# Reshaping a minibinder against a DUF465 protein

An arginine stands out on the helical surface studied here: its charged tip can form hydrogen bonds, while its long stem offers a resting place for nonpolar side chains. It belongs to the target, a DUF465 domain-containing protein from an Acidobacteriota bacterium.

Target sequence: MAMSVLIGETEAREQLMASNEEFRRLAAEHQVYAEQLEKLTHRSHLSEEEKLQEITLKKKKLMLKDQMYSIVQRHRRQAEVQSR

Starting minibinder, 84 residues: MSEKKRIMVKILEEGMGVLDKLAEELKSRPKSKEEKERLIDKTEDELREIVEKNAGGDQVLRRSMEFVLDYMMDRVVYKVLSNQ

Structure prediction before any mutation:
Amino acid sequence: MAMSVLIGETEAREQLMASNEEFRRLAAEHQVYAEQLEKLTHRSHLSEEEKLQEITLKKKKLMLKDQMYSIVQRHRRQAEVQSR
Amino acid sequence: MSEKKRIMVKILEEGMGVLDKLAEELKSRPKSKEEKERLIDKTEDELREIVEKNAGGDQVLRRSMEFVLDYMMDRVVYKVLSNQ
Repeated sequence: MAMSVLIGETEAREQLMASNEEFRRLAAEHQVYAEQLEKLTHRSHLSEEEKLQEITLKKKKLMLKDQMYSIVQRHRRQAEVQSR
Repeated sequence: MSEKKRIMVKILEEGMGVLDKLAEELKSRPKSKEEKERLIDKTEDELREIVEKNAGGDQVLRRSMEFVLDYMMDRVVYKVLSNQ
């Protein structure tokens, strides 16, 4: 992926954090799951229950990331249309 | 180029280097699901360290860079594994 695209996505995320309440809620929820998951991945031994929790957290985190990415791309498409 | 954009470029360049290493390791031999997950987790830790080192206390920039690098990692992993 080109460097300019990555910079544009970074800037779009920053704009959305400032202007979009839904995006802020998704980002906050994603951060909660990321922190919980980090605690599990730093352990050398996980119980069967903890392994299930790890899988569940990874799945929830992925779902939020996909939702956030969709919002970022929609934001970028709207900016392109308005600049035409 | 602004100082913020200079930091972003540095993080992306270092992150791409880490992701190239991940791609090479994923291609090198067949791996179990657990081995792949461990490599991905290790790579996530390396990317987090790059962001922390370069963005310092700028939490908005840190979160934005982590988001983009994580998405890049997902794309690298998908590309490599779909070719196996």

Every structure, and every gain, loss or tie in binding, is estimated by computation rather than measured.

At the start, binder helix 1 lies along target residues M3 to E14, while binder helix 3 meets that arginine, R13, and reaches target K65 to V72. Each candidate is made from the baseline, the best design so far, and compared with it.

## 1. M8L

Predicted binding is weaker with M8L. The binder's methionine, on helix 1, rests against target I7 and T10, and with leucine the complex can no longer be modelled reliably. Both residues are nonpolar, so the flexible, unbranched shape of methionine may be what matters.

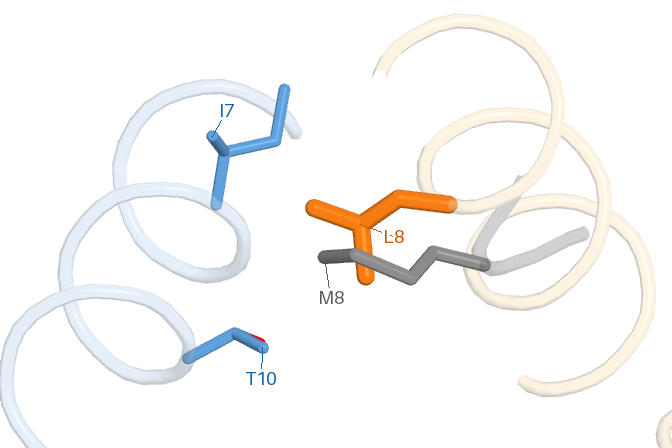
Binder change M8L beside target I7 and T10, with the old side chain gray, the new one orange and target residues blue. In every panel, a dashed line is a polar contact in that particular model; a bond that most other predictions lack is treated as absent in the text.

## 2. K4R, E37V and F67R

Together, K4R, E37V and F67R are predicted to impair binding. In the baseline, binder K4 forms a salt bridge with target E14, binder E37 has no lasting partner, and binder F67 nestles among target R13, M68, Y69 and V72. The candidate's placement is uncertain. Putting a positive charge near target R13 is a plausible cause, but the changes cannot be separated.

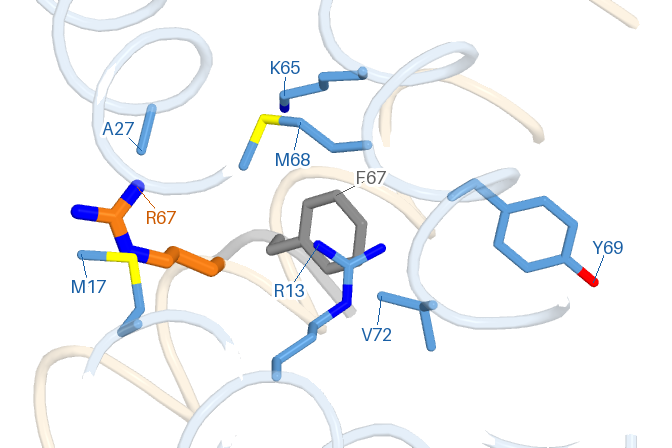
Binder change F67R among target residues including R13, M68, Y69 and V72.

## 3. V60K, R63Y and F67E

The candidate with V60K, R63Y and F67E is a poorer predicted binder. Binder V60 originally grazes target R13 and E14, and binder R63 grazes target R13 and Q31. No dependable arrangement emerges afterward. Losing the well-surrounded F67 ring is again a suspect, though the other changes may contribute.

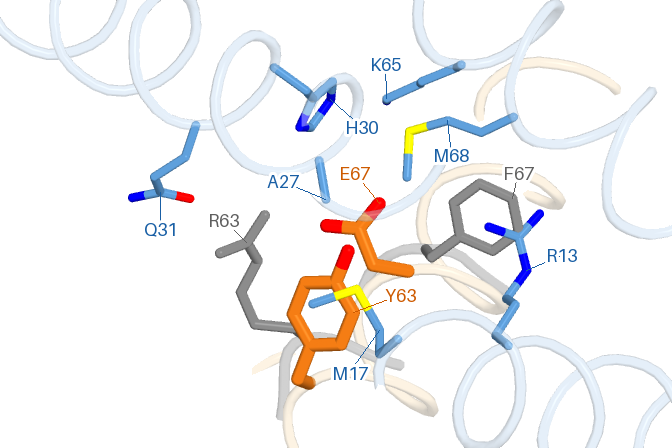
Binder changes F67E and R63Y with target residues including R13, Q31 and M68.

## 4. R75L

R75L weakens predicted binding. The binder's arginine, on helix 3, lies against target M1. Leucine might seem a natural partner for methionine, but the model cannot place this candidate with confidence.

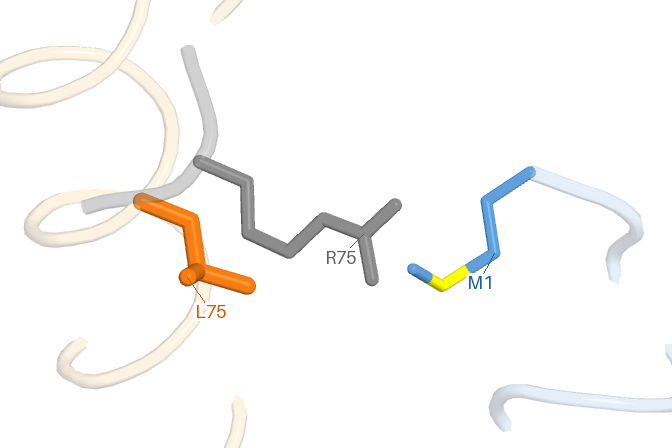
Binder change R75L beside target M1.

## 5. R75F

R75F is predicted to impair binding. As with leucine, the docking becomes too uncertain to tell whether contact with target M1 survives. The two nonpolar replacements suggest that arginine's reach or charge is useful here.

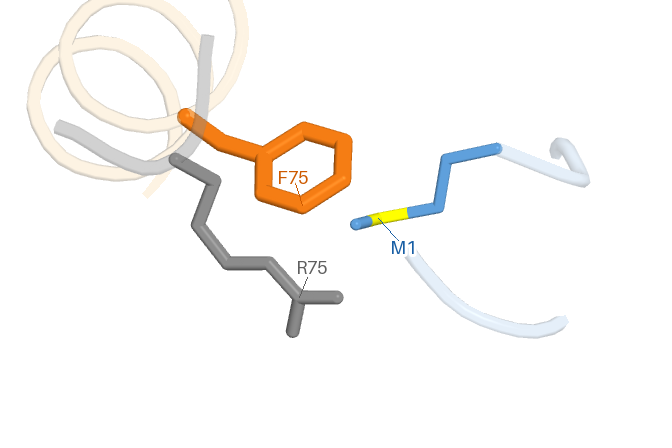
Binder change R75F next to target M1.

## 6. D70A

D70A gives a poorer predicted binder. The aspartate on binder helix 3 forms a salt bridge with target K65, which alanine cannot do. The candidate has no well-defined position on the target, consistent with that charge pair helping to locate the helix.

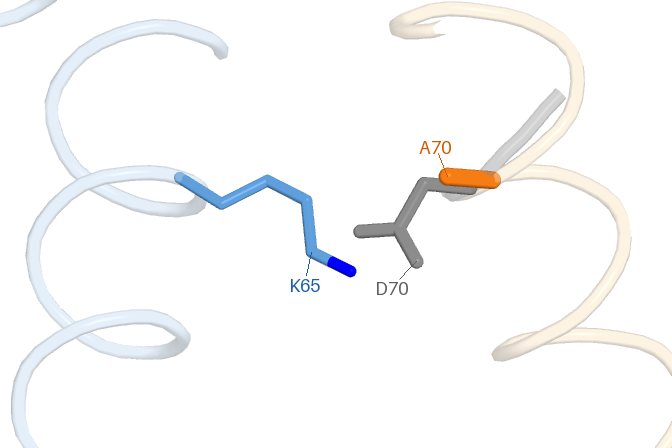
Binder change D70A beside target K65.

## 7. M8F

With M8F, predicted binding is weaker. A rigid ring replaces the methionine lying against target I7 and T10, and the new contacts cannot be assigned reliably. Taken with M8L, this suggests that the spot prefers a slender, adaptable chain.

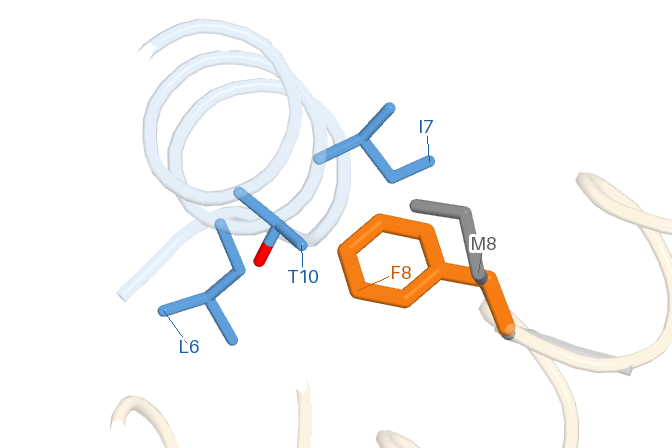
Binder change M8F near target L6, I7 and T10.

## 8. D45N

D45N leaves predicted binding about the same. Neither aspartate nor asparagine at this position on binder helix 2 touches the target consistently, which probably explains why removing the charge matters little. The starting design is still the baseline.

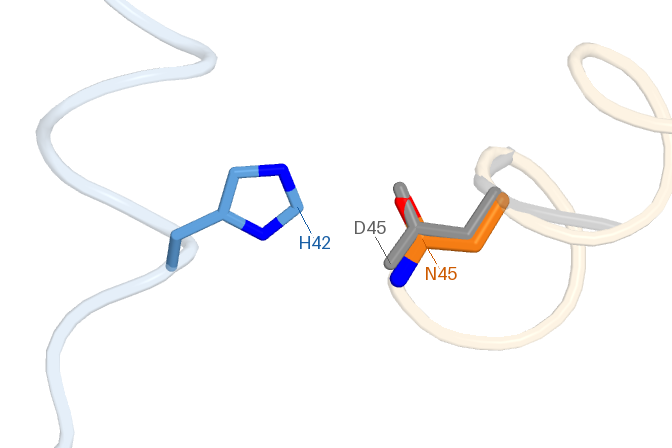
Binder change D45N with target H42.

## 9. V60L

Predicted binding is much stronger with V60L. Valine on binder helix 3 only brushes target R13 and E14, whereas leucine settles against target E14 and M17. Its extra carbon plausibly closes a gap to the methionine and the nonpolar stem of the glutamate. Elsewhere, binder Y71 gains a hydrogen bond to target D66, and binder M16 loses contact with target M3. This candidate becomes the baseline.

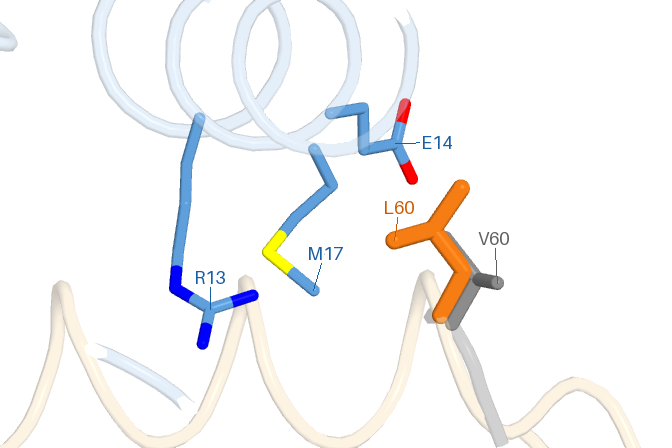
Binder change V60L near target R13, E14 and M17.

## 10. Y71V

Y71V is predicted to improve binding greatly. The tyrosine on binder helix 3 leans on target K65 and Y69 and hydrogen-bonds to target D66. Valine keeps the packing and gives up the bond. The contacts alone do not explain the gain, though a compact side chain may let the helix sit more comfortably. Y71V joins V60L in the baseline.

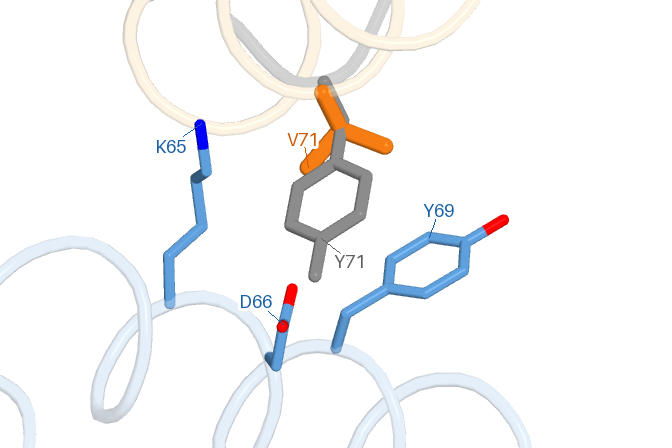
Binder change Y71V near target K65, D66 and Y69.

## 11. V71L

V71L makes a much poorer predicted binder. Leucine still touches target Y69 but loses target K65. Further along the helix, binder L60, S64 and M65 lose packing against target E14, R13 and T10, respectively. Since valine outperforms both larger residues, extra bulk here may shift the whole helix. The baseline keeps V71.

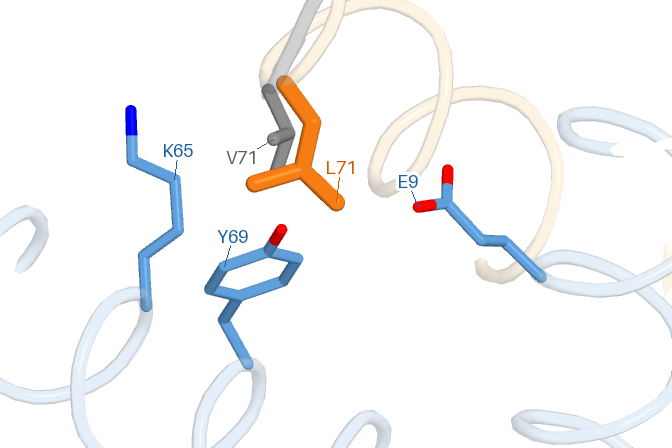
Binder change V71L near target E9, K65 and Y69.

## 12. E13M

Predicted binding weakens with E13M. The glutamate on binder helix 1 scarcely reaches target M3, while methionine makes a fuller nonpolar contact with it. That added contact does not account for the decline, and the change is dropped.

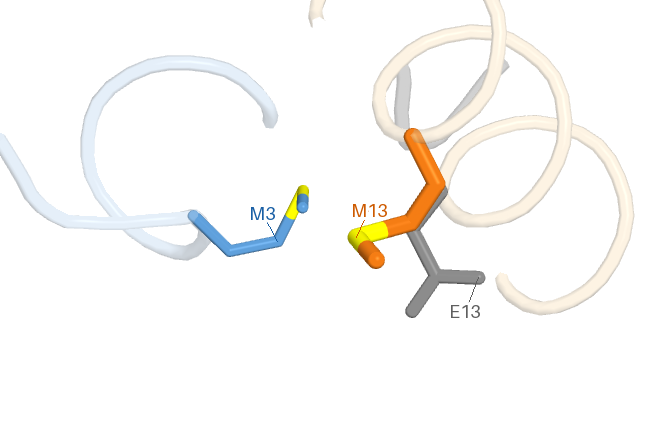
Binder change E13M beside target M3.

## 13. E37S, R48K and M72E

Combining E37S, R48K and M72E yields a better predicted binder. On binder helix 2, S37 gains a hydrogen bond to target K58, while K48 gives up the salt bridge that arginine makes with target E38. On helix 3, position 72 trades packing against target L6 for a hydrogen bond to the backbone of target M1.

Binder E44 also gains a salt bridge with target K61, and binder M65 loses contact with target T10. The new polar contacts may outweigh the losses, but no single change can be credited. All three enter the baseline.

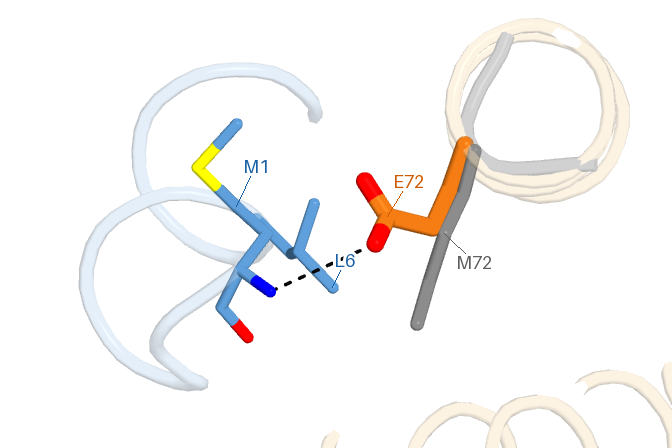
Binder change M72E near target M1 and L6.

## 14. M16V, S64D and R75M

M16V, S64D and R75M together make predicted binding much weaker. The shorter binder V16 hardly reaches target M3 and L6, and binder position 75 moves from target M1 to Y69. Binder D64 replaces serine's hydrogen bond to target R13 with a salt bridge, but also sits near the negative target E14.

Despite some new packing elsewhere, binder D41 loses its salt bridge with target K58, and binder L60 leaves target E14. Repulsion and lost contacts could both contribute. None of the changes is kept.

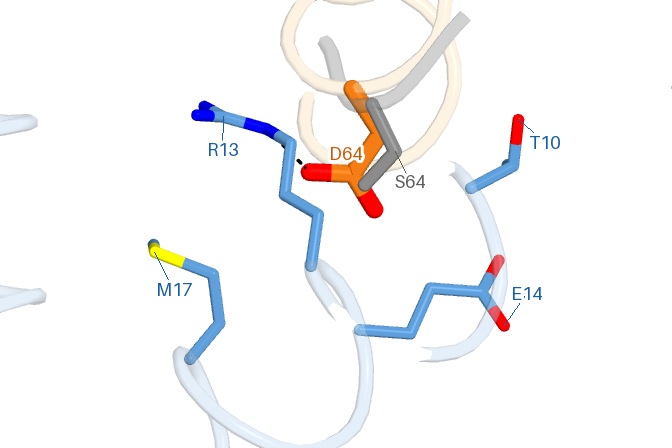
Binder change S64D near target T10, R13, E14 and M17.

## 15. E44G, L60F and V68Y

E44G, L60F and V68Y are jointly predicted to impair binding severely. Glycine removes the binder carboxylate that pairs with target K61. Large rings replace binder L60, against target E14 and M17, and binder V68, against target L6, E9 and T10. Crowding is plausible, but without a trustworthy model of the complex the cause stays open. The baseline is unchanged.

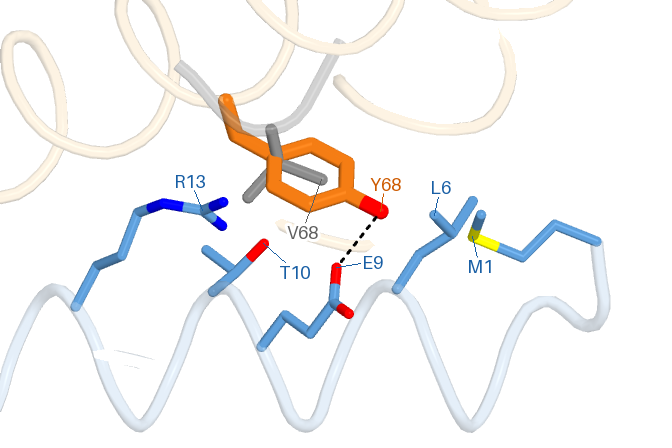
Binder change V68Y with target residues including L6, E9, T10 and R13.

## 16. S64I

The S64I candidate is a far poorer predicted binder. Isoleucine touches target T10, R13, E14 and M17, but cannot make serine's hydrogen bond to R13. Binder F67 loses target R13 and Y69 and meets target H30 instead, while binder L60 loses target E14. The larger side chain appears to gain its contacts by displacing its neighbours, and serine stays.

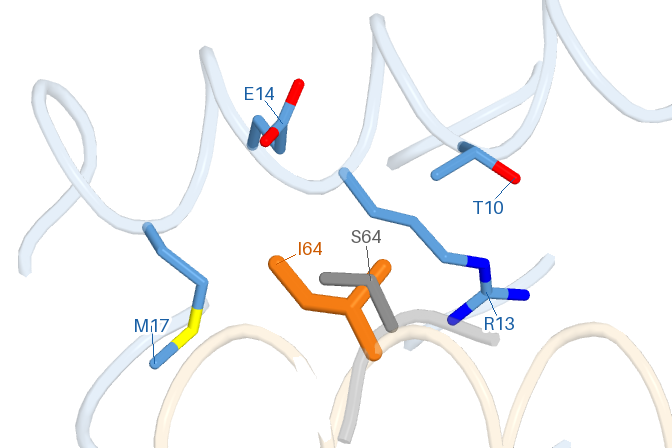
Binder change S64I among target T10, R13, E14 and M17.

## 17. V68S

V68S sharply weakens predicted binding. Serine hydrogen-bonds to target T10 and R13 and still rests on T10, but loses valine's packing against target L6 and E9. Binder S64 loses its own bond to target R13, and binder L60 leaves target E14 and M17. The new hydrogen bonds apparently do not make up for the disturbed fit, and valine stays.

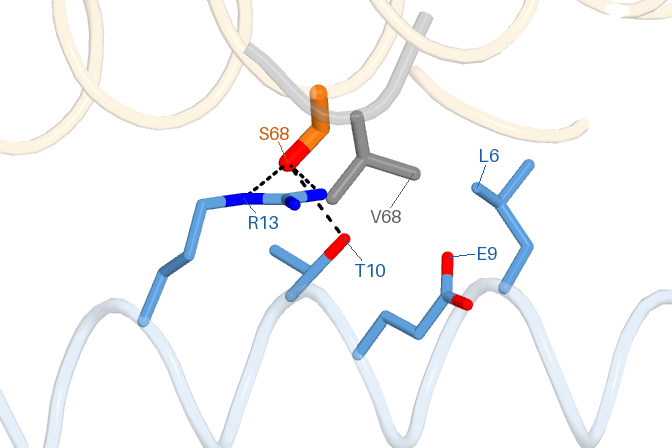
Binder change V68S near target L6, E9, T10 and R13.

## The resulting design

The best design overall is candidate 13, carrying E37S, R48K, V60L, Y71V and M72E. Its predicted binding is much stronger than that of the start, and its interface is modelled with confidence.

Final sequence: MSEKKRIMVKILEEGMGVLDKLAEELKSRPKSKEEKSRLIDKTEDELKEIVEKNAGGDQLLRRSMEFVLDVEMDRVVYKVLSNQ

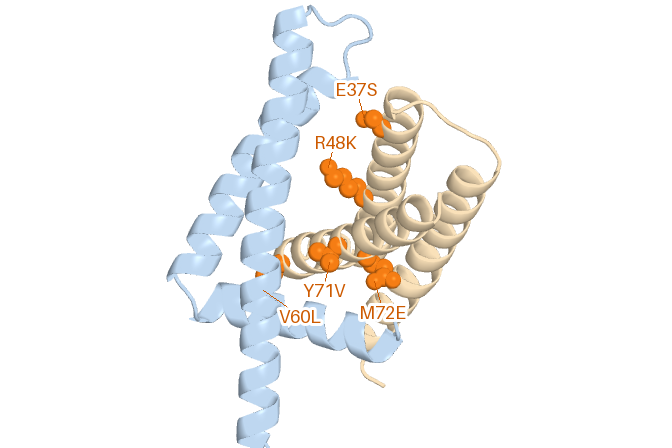
The final complex, with the target pale blue, the binder pale orange and side chains that differ from the start as orange spheres.

## What this target wants from a binder

The predictions favor an interface carried by binder helix 3, with closely matched side-chain sizes. Leucine at 60 reaches target E14 and M17, and a small serine at 64 hydrogen-bonds to target R13. Valines suit position 68, against target L6, E9 and T10, and position 71, against target K65 and Y69. The ring of binder F67 also appears valuable, although it is only replaced alongside other changes.

Around this core, the predictions favor a flexible methionine at binder position 8, arginine at 75 against target M1, and aspartate at 70 facing target K65. The favored design also pairs binder K4 and K5 with target E14 and E11, and offers polar and acidic helix 2 residues to target K58 and K61.

They disfavor extra bulk at binder positions 64 and 71, serine at 68, methionine at 13, and leucine or phenylalanine at 8 or 75. Combined changes warn, less firmly, against charges at 64 or 67 and large rings at 60 or 68. Above all, a new contact is a poor bargain in these models when it unsettles the surrounding fit of helix 3.